# Fitting a minibinder to a bacterial GYD domain protein

Start with a phenylalanine. It sits on a loop of our target, a bacterial GYD domain protein, offering a broad ring for a binder to lean on. The same site includes a helix with two neighbouring leucines, and an aspartate on a strand.

Here is the target: MTKYLIQGTYTADGAKGLLAGGGSTRRQIVGDLVAQLGGSMEAFYFAFGESDVFAIVDVPDAATMTAIALTVGGSGAVAIETTVLITPEEVDAASGIAVNYTPPGG

And here is our 79-residue starting binder: SEEEEVEEIFEDIFEMLEDMLDQISRGNFEINFDDYFERMRRSLRRIERLPGGGNESRLLQAILLFWIVYKLYMRAVSQ

Folding the sequences together gives this model.
Amino acid sequence: MTKYLIQGTYTADGAKGLLAGGGSTRRQIVGDLVAQLGGSMEAFYFAFGESDVFAIVDVPDAATMTAIALTVGGSGAVAIETTVLITPEEVDAASGIAVNYTPPGG
Amino acid sequence: SEEEEVEEIFEDIFEMLEDMLDQISRGNFEINFDDYFERMRRSLRRIERLPGGGNESRLLQAILLFWIVYKLYMRAVSQ
Repeated sequence: MTKYLIQGTYTADGAKGLLAGGGSTRRQIVGDLVAQLGGSMEAFYFAFGESDVFAIVDVPDAATMTAIALTVGGSGAVAIETTVLITPEEVDAASGIAVNYTPPGG
Repeated sequence: SEEEEVEEIFEDIFEMLEDMLDQISRGNFEINFDDYFERMRRSLRRIERLPGGGNESRLLQAILLFWIVYKLYMRAVSQ
């Protein structure tokens, strides 16, 4: 399972849908979509800022997150941005991995 | 009645929001946003002054949608 932050910014058409359907309906629809794809939605909030909505989802793989992004973003109701989230424990585990790297140009 | 007045104020607010969203979705950025903004501010202040609360969730919804409309308008005019 990989955790993602989803940030959304409504279009005018999407905002009309939010006006008509309400916030809890949007939370339910997105939560059900994530669950159908084998994941779970950890958080869902509307916000007063540059992004209008934030969600945190836990999904099986990047292909699943891509399917969500194409479906939700492709609807024309919301422009979304996704960010992979890494736990502090995962950062700790990464510090034990040996890496050999040749920067561009040597 | 006071209840009917509150309902009419919210209906007017949400109609203004829907109208602004319709104009923006049609690509009309020459709307008189300042007039809508001032009407919206007066309506929100009037609800705040009404005795007997209980309208907090509808007020929050209106403010959120107004914020979304404002951002859409400002993004369009800054292009």

Every structure and binding effect here comes from computation, not experiment.

That phenylalanine is the target's F48. The binder's third helix lies against it and reaches the aspartate, D52, while its first helix meets the target helix carrying A12, A15, K16, L18 and L19. Each step mutates the incumbent, our best design so far.

## D to E at position 34, W to H at position 67

The binder's D34, in helix 2, has no lasting target contact. Its W67, in helix 3, rests on the target's F48 and G49 and hydrogen-bonds to the G49 backbone.

Our model estimates that the pair boosts binding, so this becomes the incumbent. H67 keeps the F48 contact and the hydrogen bond, E34 stays clear, and the binder's S25 gains a hydrogen bond to the target's D13. A smaller ring apparently suffices, though we cannot divide the credit.

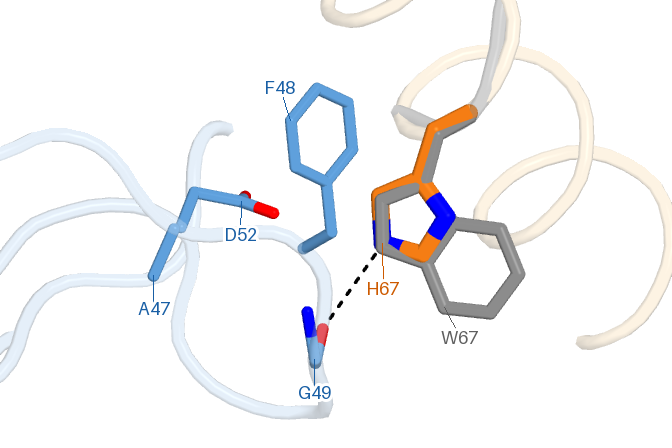
W to H at position 67 near target F48 and G49, with the old side chain gray, the new one orange and target residues blue. In every panel, a dashed line is a polar contact in that particular model; a bond that most other predictions lack is treated as absent in the text.

## L to F at position 64

The binder's L64, in helix 3, nestles against the target's F46 and F48.

Predicted affinity barely moves, and we keep leucine. The ring additionally reaches the target's L18 and D52, but the binder's I68 loses the target's Y10, so the changes may cancel.

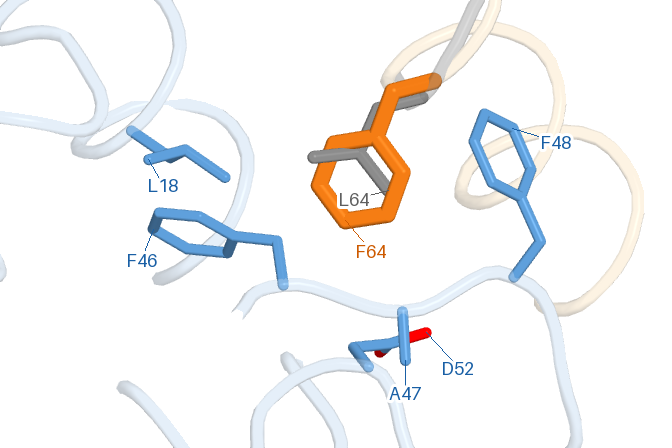
L to F at position 64, with target L18, F46, F48 and D52.

## F to V at position 14, L to V at position 21

Both are in binder helix 1: F14 touches the target's L19, and L21 covers its A12, A15 and K16.

The model flags a possible large affinity loss, and we keep neither. It cannot place the binder reliably; perhaps two shortened side chains leave too little hydrophobic surface.

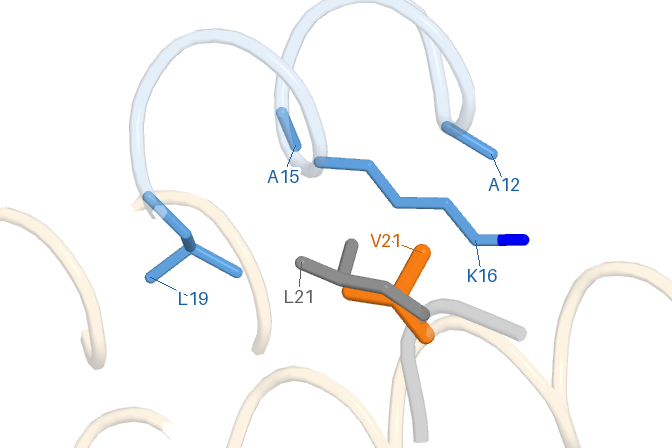
L to V at position 21, with target A12, A15, K16 and L19.

## F to W at position 14, E to L at 18, L to K at 72, R to N at 75

The binder's F14 contacts the target's L19, which its E18 only grazes. In helix 3, L72 rests on the target's T11 and A12, and R75 brushes T9.

We estimate much weaker binding and discard the set. No dependable pose emerges. A charge replacing hydrophobic L72 is one suspect among four.

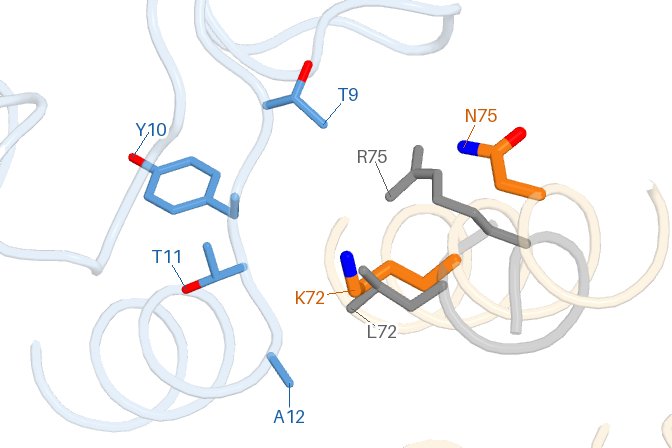
L to K at position 72 and R to N at 75, with target T9 through A12.

## L to Q at position 17, L to V at 65, H to R at 67, I to W at 68

The binder's L17 skims the target's L19. Along helix 3, L65 meets the target's L18 and L19, H67 its F48 and G49, and I68 its Y10 and D52.

Computed affinity falls far below the incumbent's, so we drop all four. The placement is uncertain; tryptophan might crowd position 68, but nothing isolates it.

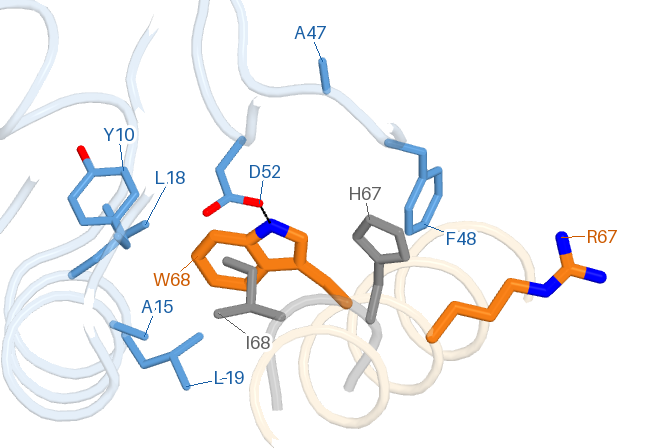
I to W at position 68 and H to R at 67, with target Y10, F48 and D52.

## I to L at position 63

The binder's I63, in helix 3, leans on the target's F48.

The prediction suggests no real effect, and isoleucine stays. Leucine, equally large and greasy, makes the same contact.

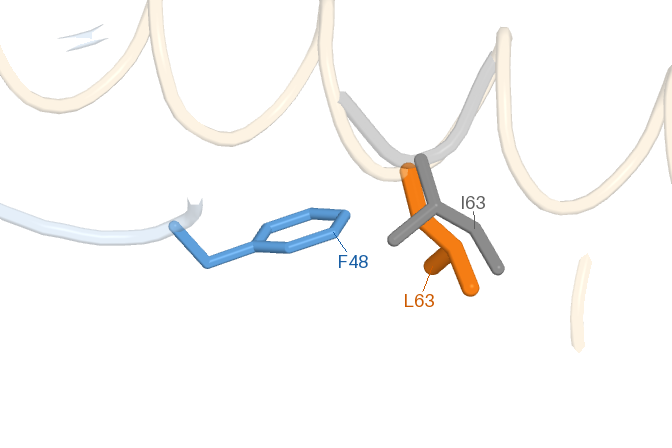
I to L at position 63, with target F48.

## Q to F at position 61

The binder's Q61, in helix 3, hydrogen-bonds to the backbone of the target's L19.

Our model estimates stronger binding, giving us a new incumbent. F61 lies against the target's L18, L19 and G22. Covering those leucines probably outweighs losing both the glutamine's hydrogen bond and the one between binder S25 and target D13.

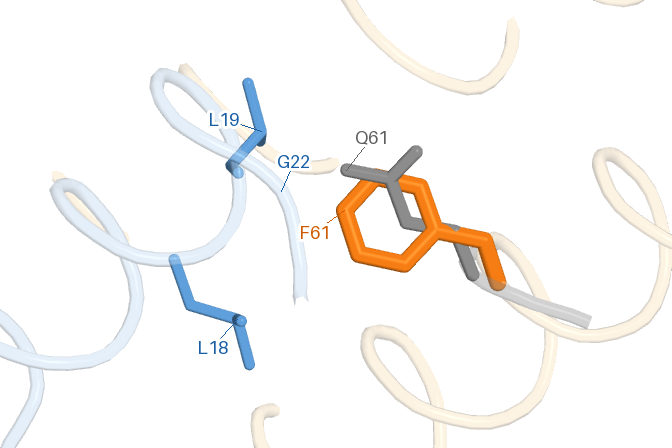
Q to F at position 61, with target L18, L19 and G22.

## F to Y at position 14, I to V at 24, I to T at 63, L to K at 65

The binder's F14 now only brushes the target's L19. Its I24 meets the target's A12, I63 meets F48, and L65 meets L18 and L19.

Predicted affinity drops sharply, and the incumbent stands. Y14 and T63 keep their predecessors' contacts, V24 loses hold, and K65 stays by the leucines, hydrogen-bonding to the target's L18 backbone. Despite new contacts elsewhere, the salt bridge from binder D22 to target K16 breaks, and the binder's F61 and L72 lose some packing. Charge on a greasy patch may contribute.

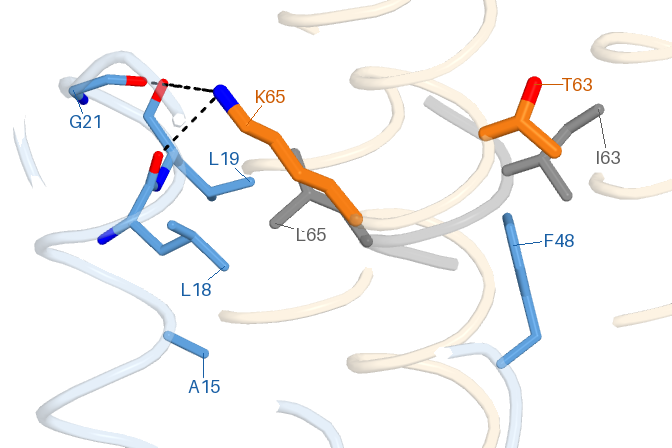
L to K at position 65 and I to T at 63, with target L18, L19 and F48.

## K to H at position 71

The binder's K71, in helix 3, forms a salt bridge with the target's D52 and hydrogen-bonds to the G49 and E50 backbone.

The model flags a possible affinity loss, so lysine stays. H71 merely rests against the target's E50. Shorter and mostly neutral, histidine probably cannot replace that charged network.

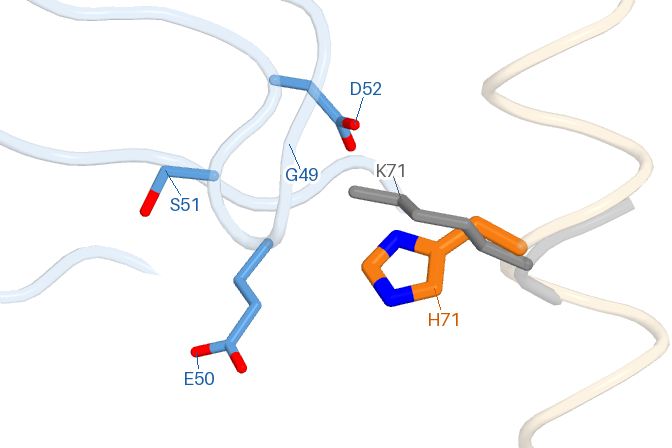
K to H at position 71, with target G49, E50 and D52.

## E to D at position 18, L to V at position 65

The binder's E18 grazes the target's L19, while its L65 covers the target's L18 and L19.

We estimate essentially unchanged binding and keep neither. V65 holds only L19, but the binder's D18 gains a salt bridge to the target's K16 and its L17 settles against L19, possibly compensating.

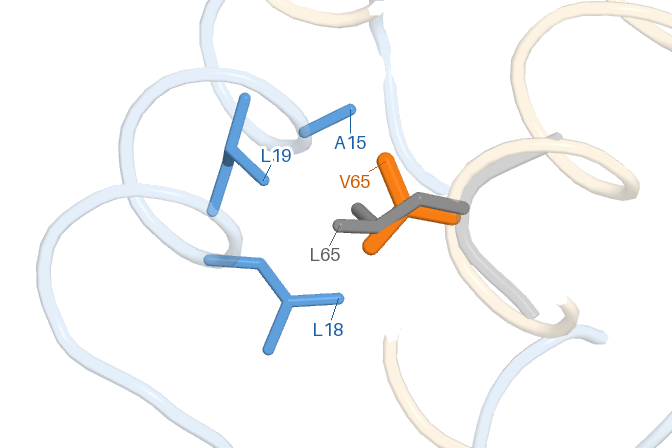
L to V at position 65, with target A15, L18 and L19.

## I to T at position 24, S to G at 25, L to K at 65, R to Y at 75

The binder's I24 touches the target's A12, and L65 the leucine pair. Its S25 skims the target's A12, D13 and K16, and R75 skims T9 and E50.

Computed affinity declines steeply, and we discard the set. There is no trustworthy pose. Lysine at 65 is again suspect, though glycine could also loosen helix 1.

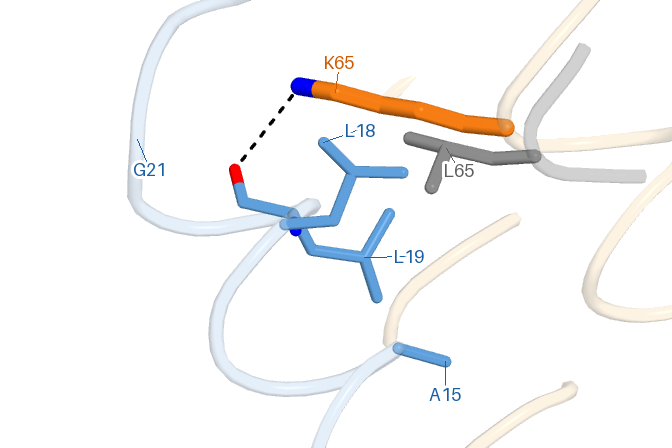
L to K at position 65, with target A15, L18 and L19.

## S to A at position 25, R to E at 26, I to E at 63, L to M at 65

The binder's S25 lightly touches the target helix, and R26 has no lasting contact. Its I63 sits on the target's F48, and L65 on L18 and L19.

The prediction points to an affinity gain, and all four enter the incumbent. M65 keeps both leucines and adds the target's A15, while the binder's L17 settles against L19. E63 still meets F48, A25 remains marginal, and E26 stays clear. Flexible methionine may fill the patch better, but its contribution is not isolated.

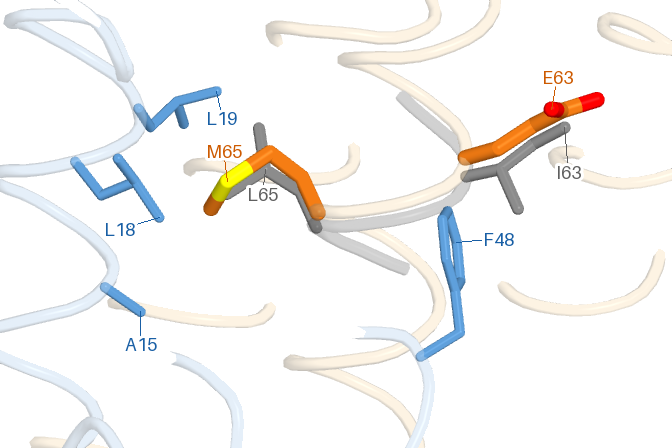
L to M at position 65 and I to E at 63, with target A15, L18, L19 and F48.

## L to Y at position 21, F to Y at position 61

The binder's L21 covers the target's A12, A15 and K16, and its F61 covers L18 and L19.

Our model estimates greatly diminished binding, so neither stays. Y21 trades the target's A12 for L19. Y61 hydrogen-bonds to the L18 and L19 backbone but stops packing against L18, and binder I68 loses target Y10. The bulkier, more polar tyrosines may disturb the fit.

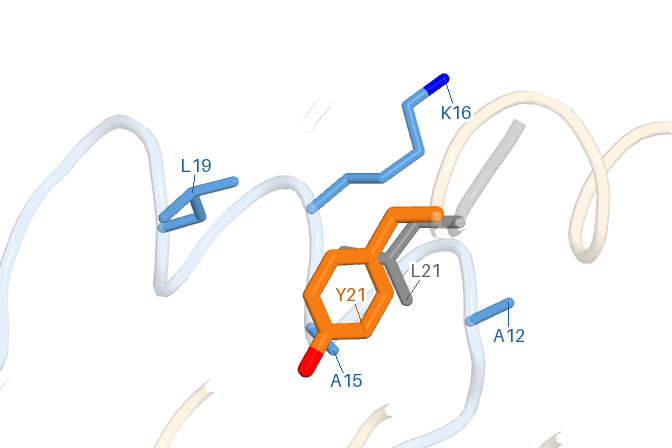
L to Y at position 21, with target A12, A15, K16 and L19.

## L to V at position 21, L to A at 64, K to L at 71, R to Q at 75

The binder's L21 sits on the target helix, L64 on F46 and F48, and K71 by G49, E50 and D52. Its R75 now makes a salt bridge and backbone hydrogen bond with the target's E50.

Predicted affinity lands far below the incumbent's, and we drop the set. V21 swaps the target's A12 for L19, A64 loses F46, and L71 and Q75 give up their polar links. Losing packing and charge pairing together probably explains it.

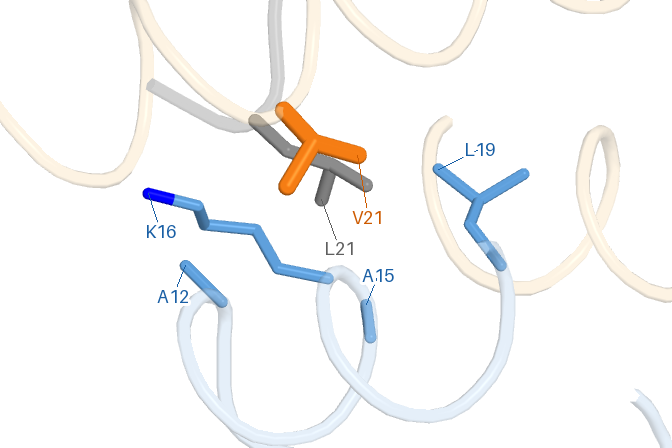
L to V at position 21, with target A12, A15, K16 and L19.

## G to P at position 53, G to E at position 54

These glycines sit in a binder loop, without lasting target contact.

The model suggests little effect on affinity, and the glycines stay. Their replacements do not engage the target either.

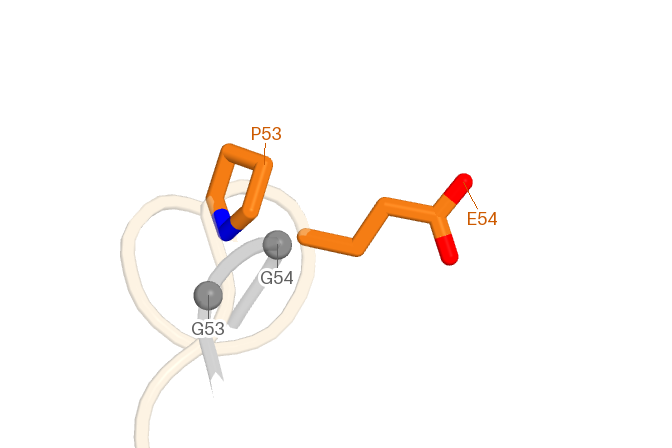
G to P at position 53 and G to E at 54, with the old binder overlaid on the new pose and no target residue close enough to draw.

## L to R at position 60

The binder's L60, in helix 3, rests against the target's F48.

We estimate about the same binding and retain leucine. R60 only grazes the ring, suggesting this contact is dispensable.

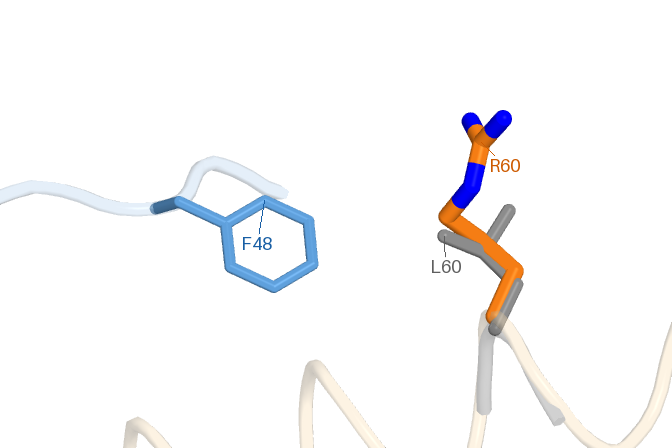
L to R at position 60, with target F48.

## What this target wants

Our best design carries the mutations from steps 1, 7 and 12. It is predicted to bind far better than the start, with a confidently modelled interface.

Its sequence is: SEEEEVEEIFEDIFEMLEDMLDQIAEGNFEINFEDYFERMRRSLRRIERLPGGGNESRLLFAELMFHIVYKLYMRAVSQ

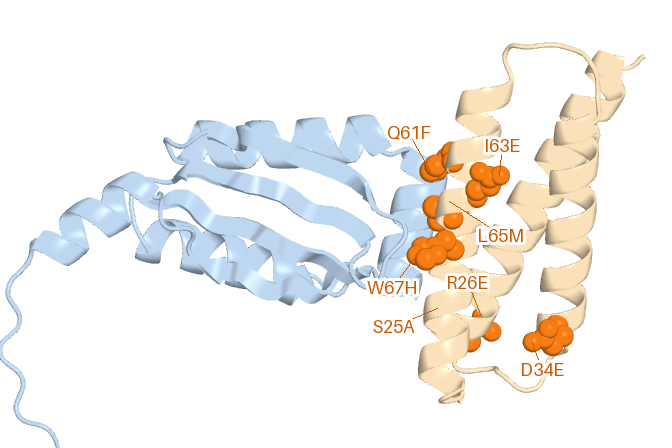
The final complex, with the target pale blue, the binder pale orange and side chains differing from the start as orange spheres.

The predictions favor hydrophobic cover for the target's L18 and L19: phenylalanine at binder position 61, our one isolated gain, and methionine or leucine at 65. They favor lysine at 71, facing the target's D52 and loop backbone, and the best design adds arginine at 75 against E50.

Around the target's F48, they support leucine or phenylalanine at binder position 64 and a hydrogen-bonding histidine at 67, while 60 and 63 appear tolerant. The binder's L21, I24, I68 and L72 supply further packing, and its D22 pairs with the target's K16.

They argue against histidine at 71. They also caution against lysine at 65, valine or tyrosine at 21, and tyrosine at 61, although each of these was tried only alongside other mutations.